# Swapping side chains on a nanobody against a DUF4440 protein

The target is a DUF4440 domain-containing protein from Chitinophaga: MNLTATASSMIIDFHVDIAKWFRADESLSKDQLLQYFSADFHMEGPGGNTMGLSELAAWLPVAQGSRPDIVITIDKLEVFSTFHHTLAYYEEKQEMKDKTTVRRSSAVFRMEDGKLKWWQLKEEWI

The starting binder is a 122-residue nanobody: QVQLQESGGGLVQAGGSLRLSCAASGNIRNLYFMGWYRQAPGKEREFVAGIRMGDGIKYADSVKGRFTISRDNAKNTVYLQMNSLKPEDTAVYYCAVFIRLGPLDFFQPIYWGQGTQVTVSS

Modelled complex:
Amino acid sequence: MNLTATASSMIIDFHVDIAKWFRADESLSKDQLLQYFSADFHMEGPGGNTMGLSELAAWLPVAQGSRPDIVITIDKLEVFSTFHHTLAYYEEKQEMKDKTTVRRSSAVFRMEDGKLKWWQLKEEWI
Amino acid sequence: QVQLQESGGGLVQAGGSLRLSCAASGNIRNLYFMGWYRQAPGKEREFVAGIRMGDGIKYADSVKGRFTISRDNAKNTVYLQMNSLKPEDTAVYYCAVFIRLGPLDFFQPIYWGQGTQVTVSS
């Protein structure tokens, strides 16, 4: 398994999927989105607020359809693997009809039961 | 800090009805969402129904057609009318409020009520 390539694909694919979710695309379920993440997932958003998997699961139904004109672009993706973890850095641009935001993300992935999982995420505005 | 006052739970026969209410107060200027989640023993907390400010109403598939959510904007209160109740609806029901931290912040803190027990007997 090429963990660097796998993490890169997960990052791209998740952002395609979450954009579909924001647009209320009926082809996705909440469980499909949650499968990217470890049960021990933890993140810190750009405002310093924190969220674990249970908060993410509570947030997803509220987020569905909330940004019907969103376009998400991933840029400057760098991924590095160690014996124990895969680390990633990337920029995420979110464009909507009336606003654009950009954030830098630092992510840690780990193997769980033979599958690579998103374990930690930190986002900051740029 | 946000305070949530829940009421309206109780014991009811299958096929019966209950009405829950949740009033939000405190630092709620940037209130984005009010709604209800539920948690049965041994299960994960699940979404039931809610209102995004400016965006409209959502229901979980399992309650569509049986539950109705409404809001009194002047009182910052949401109501959940639960009709045709089934034993499977037995759970602790939690009011939830999401607060938007700023105009560009997509990551909203979640505030939870204490929960109110709904028990539907067969």

Numbering runs sequentially along each chain, not by an antibody scheme. The site centers on a target helix carrying Glu55, Ala58, Trp59, Pro61 and Val62, beside strands bearing Met43, Met51 and Trp125. The nanobody meets the helix with its framework and its three binding loops, CDR1 to CDR3, and CDR3 also reaches the strands.

All structures and outcomes here are computed predictions, and experiments might disagree. Each design applies one or more swaps to the parent, the best binder so far.

## 1. An acid in CDR3

How would a binder carrying Leu104→Asp fare against the parent? Likely far worse. The leucine rests against the target's Thr101 and Trp125, and a charge may suit that contact poorly. The variant cannot be placed reliably, so the cause is uncertain.

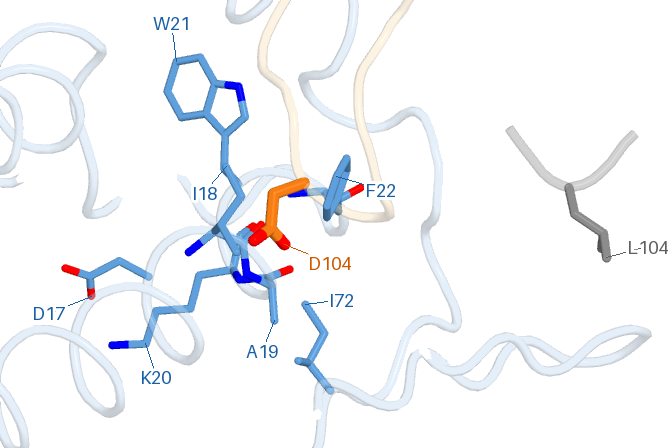
Leu104→Asp overlaid on the parent's pose, with the old side chain gray, the new one orange, and target residues Asp17 to Phe22 and Ile72 blue. Here and below, any dashes link polar atoms that lie close in one sampled model; some don't hold up in repeat predictions, and the text doesn't count them.

## 2. Lysine at 108

Does Gln108→Lys push affinity up or down? Neither, by prediction. This CDR3 residue gives up a hydrogen bond to the target's Trp59 and brings a positive charge near its Arg67. New bonds from the binder's Leu104 backbone to target Arg67 and Arg103 may compensate.

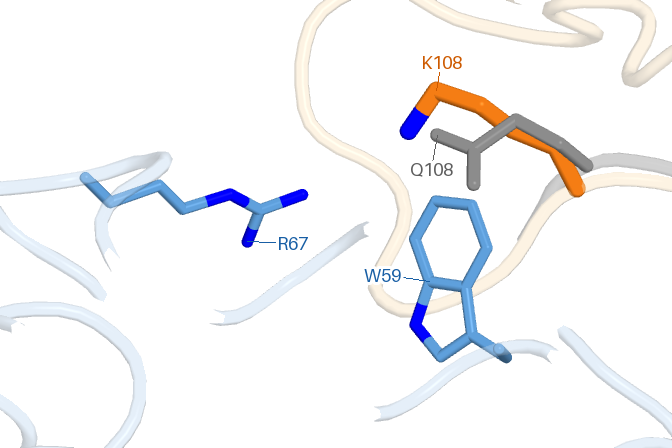
Gln108→Lys beside target Trp59 and Arg67.

## 3. A shorter side chain in CDR2

What does Arg52→Ser do to complex formation? It is predicted to change little. Serine only grazes target Val62, whereas arginine bonds to the backbone there and at Gln64. The binder's Lys58 gains a bond to the Val62 backbone, perhaps covering the loss.

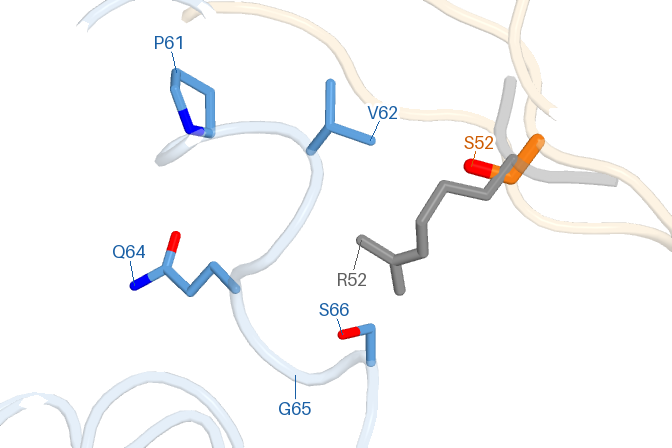
Arg52→Ser beside target Val62, Gln64 and Ser66.

## 4. A hydroxyl at 106

Does Phe106→Tyr tighten or loosen binding? Seemingly neither, as modelled. The CDR3 ring leaves the target's Trp125 for its Phe22, Trp59, Gln94 and Arg103, so broader contact does not guarantee a better design.

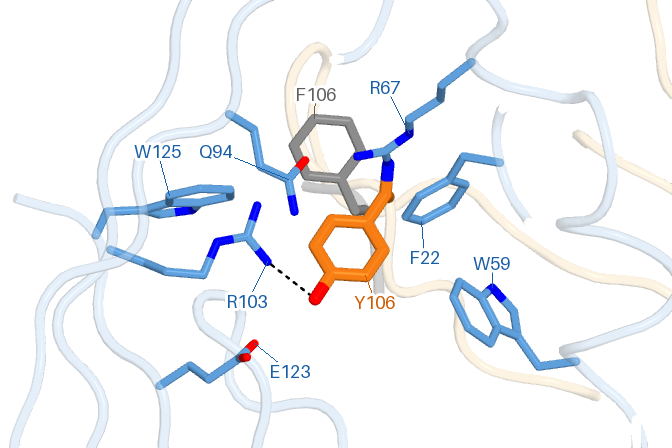
Phe106→Tyr among target Phe22, Trp59, Gln94, Arg103 and Trp125.

## 5. A more polar CDR3

Would you keep Pro103→Glu + Gln108→His + Ile110→Gln? Keep it: predicted binding improves, and it becomes the parent. Gln110 lies against target Glu55 as isoleucine does, but its amide also bonds to that residue's backbone. The binder's Arg45 gains a bond to the backbone of target Ser54, while its Glu103 and His108 make only glancing contact. No single swap can take the credit.

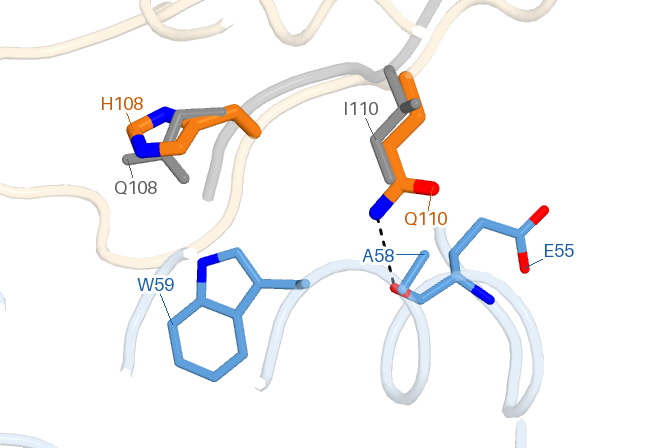
Ile110→Gln and Gln108→His beside target Glu55, Ala58 and Trp59.

## 6. Positions 107, 109 and 110

Which binds more strongly, Phe107→Tyr + Pro109→Thr + Gln110→Arg or the parent? They are predicted to be equivalent. Tyr107 leaves the target's Met43, Met51 and Trp59 and hydrogen-bonds to its Arg103 and Glu123. Thr109 loses target Asn49, and Arg110 bonds to the target backbone at Thr50 instead of Glu55. These trades apparently cancel.

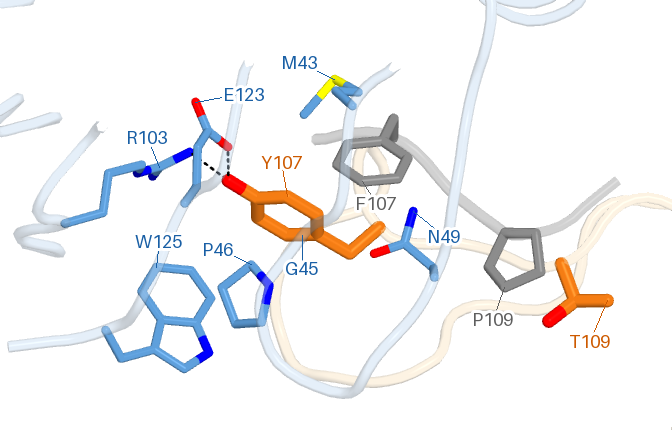
Phe107→Tyr and Pro109→Thr near target Asn49, Arg103 and Glu123.

## 7. Moving a positive charge

Were the binder to carry Arg52→Ser + Gln110→Lys, how would it fare? Likely far worse than the parent. Neither new residue holds a steady contact, and their bonds to the target backbone at Val62 and Glu55 vanish. Ser52 alone is tolerated in design 3, which casts suspicion on Lys110 or the pairing, although the parent differs.

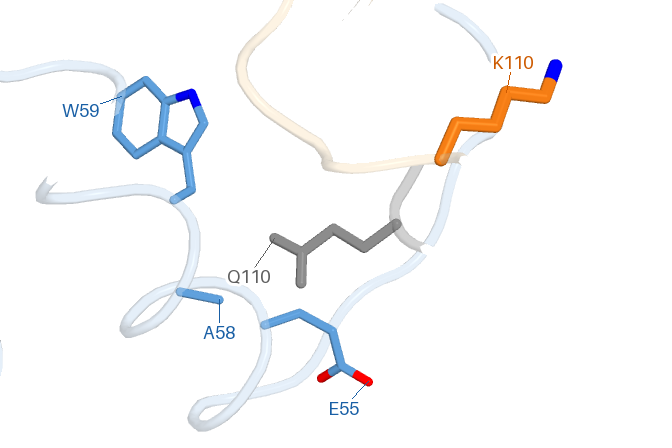
Gln110→Lys beside target Glu55, Ala58 and Trp59.

## 8. A swap in each loop

Does Phe33→Met + Arg52→Asn + Asp105→Lys move affinity up or down? Sharply down, in the prediction. Met33 still touches target Val62, but Asn52 loses its hold there. Lys105 brushes the target's Arg67 and Arg103, where like charges may repel, though these effects cannot be separated.

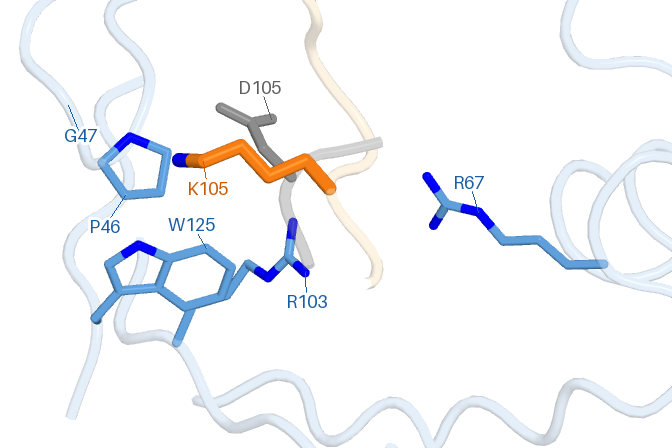
Asp105→Lys near target Pro46, Arg67, Arg103 and Trp125.

## 9. Positions 106 and 109

How does Phe106→Leu + Pro109→Lys affect complex formation? It is predicted to be favored, and both swaps carry forward. Leu106 leaves the target's Phe22 and Gln94 for its Met43, Met51 and Trp59, a greasy patch that plausibly suits leucine. Lys109 makes no lasting contact.

Elsewhere, the binder's Phe107 shifts onto target Trp125, its Tyr32 bonds to target Trp59, and its Asp105 forms a salt bridge with target Arg67. The gain may come from this wider rearrangement.

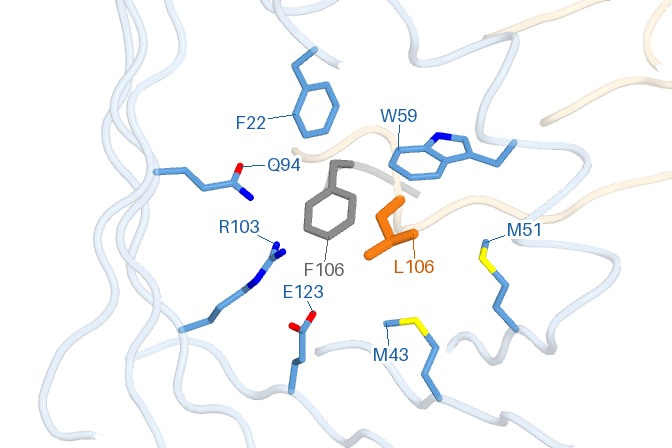
Phe106→Leu among target Phe22, Met43, Met51 and Trp59.

## 10. A ring and a shorter amide

With Glu103→Tyr + Gln110→Asn, is binding tightened or loosened? Greatly loosened, as modelled. In this parent, Glu103 forms a salt bridge with target Lys99, which tyrosine can lean on but cannot match in charge. Asn110, one carbon shorter than glutamine, loses the bond to the backbone of target Glu55. Either loss could matter.

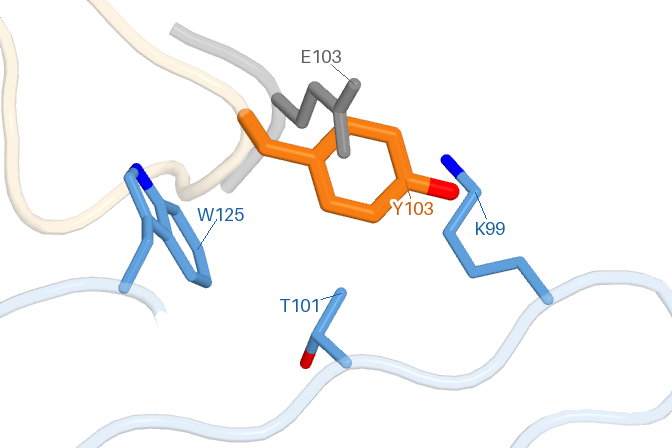
Glu103→Tyr beside target Lys99, Thr101 and Trp125.

## 11. Proline in CDR1

Would you keep Tyr32→Pro or drop it? Drop it, since predicted binding suffers. Tyrosine bonds to the target's Trp59 and touches its Val62, while proline holds neither. Contacts also slip in CDR2 and CDR3, suggesting that proline's constrained backbone disturbs the neighboring loops.

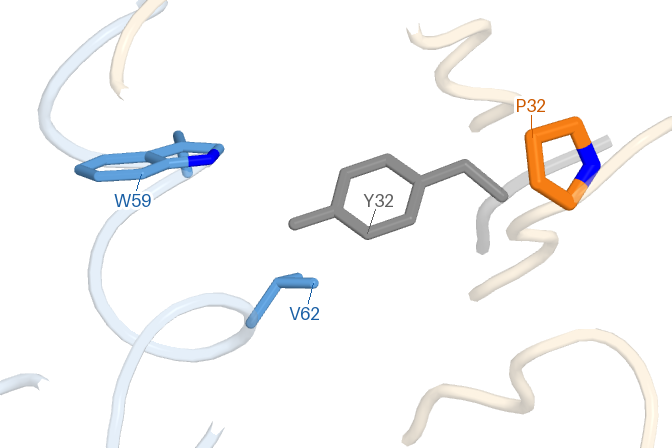
Tyr32→Pro beside target Trp59 and Val62.

## 12. The base of CDR3

Which is the stronger binder, Phe98→Leu or the parent? The parent, by prediction. Phenylalanine spans the target's Ala58 and Val62, but leucine reaches only Val62, and the binder's Tyr32 loses its bond to target Trp59. The broad ring seems to cover this helix face better.

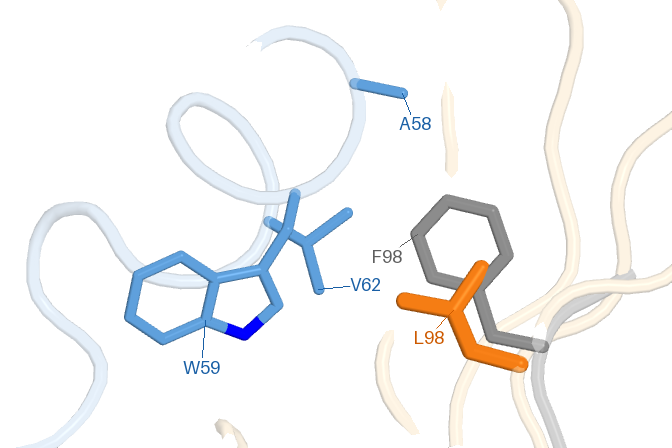
Phe98→Leu against target Ala58, Trp59 and Val62.

## 13. Arginine in CDR1

How would a binder with Tyr32→Arg fare? Likely on par with the parent. Arginine forfeits the bond to target Trp59 and sits near the like-charged target Arg67, so the contacts do not readily explain this tolerance. It does suggest that proline's cost involves more than losing tyrosine.

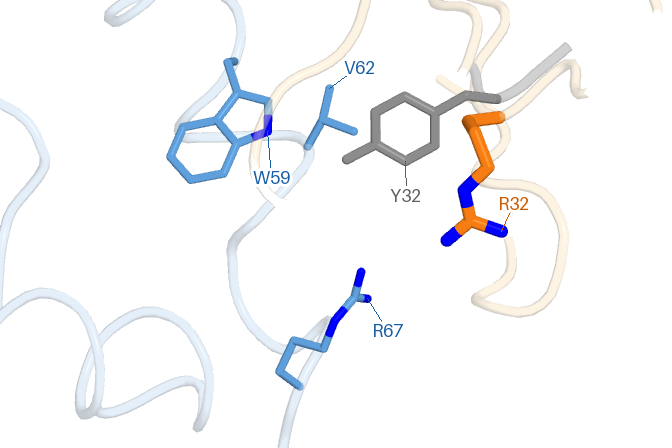
Tyr32→Arg near target Trp59, Val62 and Arg67.

## 14. An amide at 104

Does Leu104→Gln raise or lower affinity? Neither, it seems from the prediction. Glutamine stays against the target's Trp125 and adds a hydrogen bond to its Thr101. In this parent, the position apparently need not be hydrophobic.

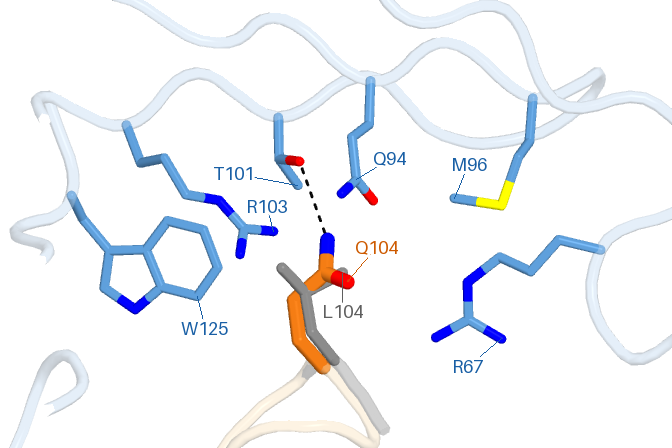
Leu104→Gln beside target Thr101 and Trp125.

## 15. Branched chains for rings

What does Phe33→Leu + Phe107→Ile do to complex formation? It is predicted to be disfavored. Leu33 keeps target Val62, although the binder's Phe98 loses it. Ile107 retains the target's Pro46 and Trp125 but misses its Gly45, Asn49 and Arg103. That smaller footprint is a plausible cause, but neither swap is tested alone.

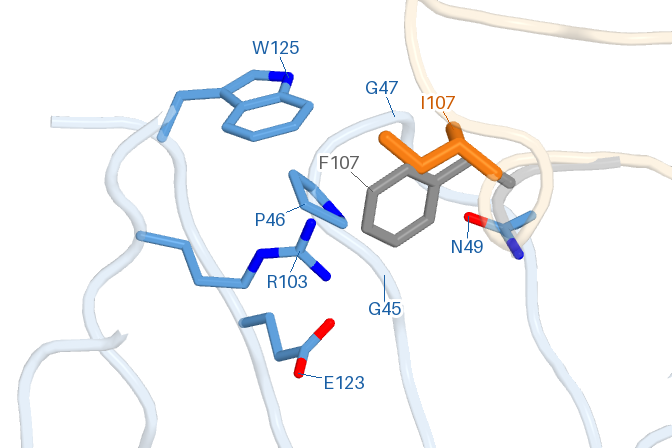
Phe107→Ile among target Gly45, Pro46, Asn49, Arg103 and Trp125.

## 16. Along the target helix

Does Phe33→Met + Lys58→Leu + Gln110→Asn tighten or loosen binding? Modelled binding is much looser. Met33 stays on target Val62, but Leu58 in CDR2 cannot replace lysine's bond to the backbone of target Pro61. Asn110 again misses the backbone of target Glu55. Losing anchors toward both ends of the helix may explain the drop.

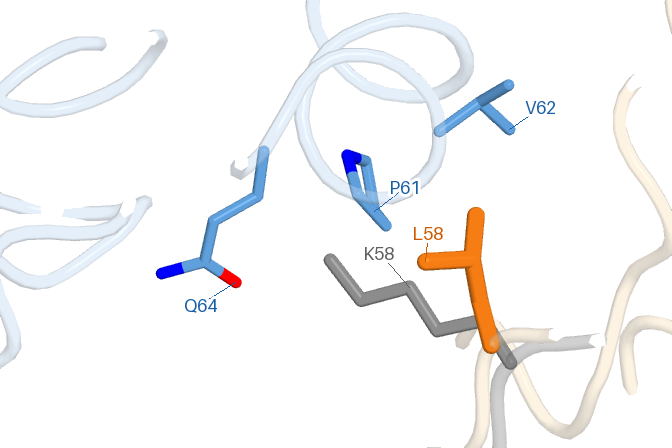
Lys58→Leu beside target Pro61, Val62 and Gln64.

## 17. Aspartate at 104

Would you keep Leu104→Asp on this parent? Keep it: predicted binding improves, making this the new parent. Aspartate holds on to the target's Trp125 and adds salt bridges to its Arg67 and Arg103. The same swap fares far worse in design 1, so the intervening CDR3 changes probably position the acid where it can find partners.

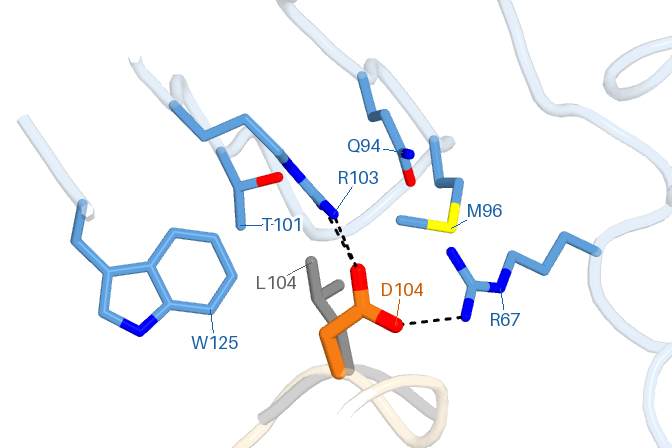
Leu104→Asp beside target Arg67, Arg103 and Trp125.

## 18. Aspartate at 106

Which binds more strongly, Leu106→Asp or the parent? They look equivalent in the prediction, so leucine stays. Aspartate keeps the target's Trp59 and pairs with its Arg67 and Arg103, but loses its Met51. The binder's Asp104 already engages both arginines, so another acid may only offset the lost packing.

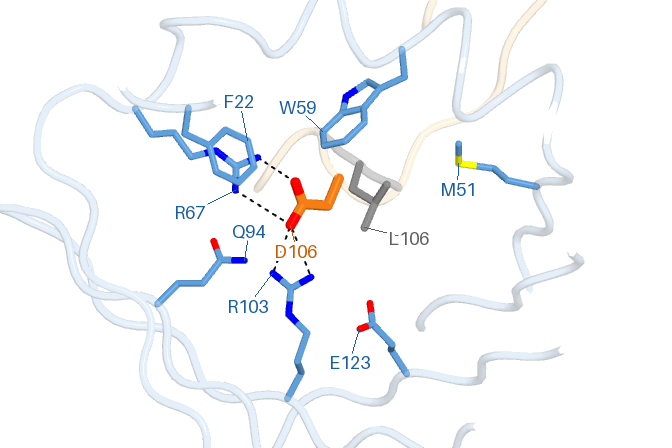
Leu106→Asp among target Met51, Trp59, Arg67 and Arg103.

## What this target wants

The best binder is design 17: QVQLQESGGGLVQAGGSLRLSCAASGNIRNLYFMGWYRQAPGKEREFVAGIRMGDGIKYADSVKGRFTISRDNAKNTVYLQMNSLKPEDTAVYYCAVFIRLGEDDLFHKQYWGQGTQVTVSS

It carries Pro103→Glu + Leu104→Asp + Phe106→Leu + Gln108→His + Pro109→Lys + Ile110→Gln. Its interface is modelled with confidence, and it is predicted to bind far better than the starting nanobody.

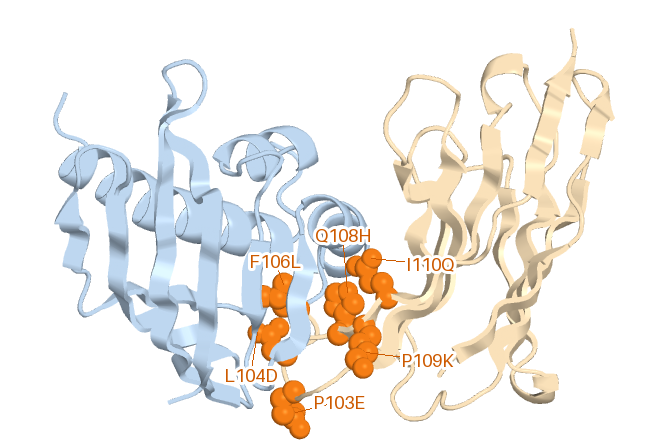
The final complex, with the target pale blue, the binder pale orange and the changed side chains as orange spheres.

The predictions favor hydrophobic cover on the target helix, pinned by hydrogen bonds to its backbone. On the binder, that means an aromatic ring at 98 and long hydrogen-bond donors such as Lys58 and Gln110. Nearby, Leu106 covers the target's Met51 and Trp59, and a broad ring at 107 stretches from its Pro46 to its Trp125. The evidence for 58, 107 and 110 comes only from combined swaps.

They also favor acids at binder positions 103 to 105, facing the target's Lys99, Arg67 and Arg103, though Asp104 helps only in the remodelled CDR3. Binder position 106 is more forgiving, accepting aspartate as well as leucine.

The predictions argue against proline at 32 and leucine at 98. With less certainty, they also discourage lysine at 105, isoleucine at 107, and asparagine or lysine at 110.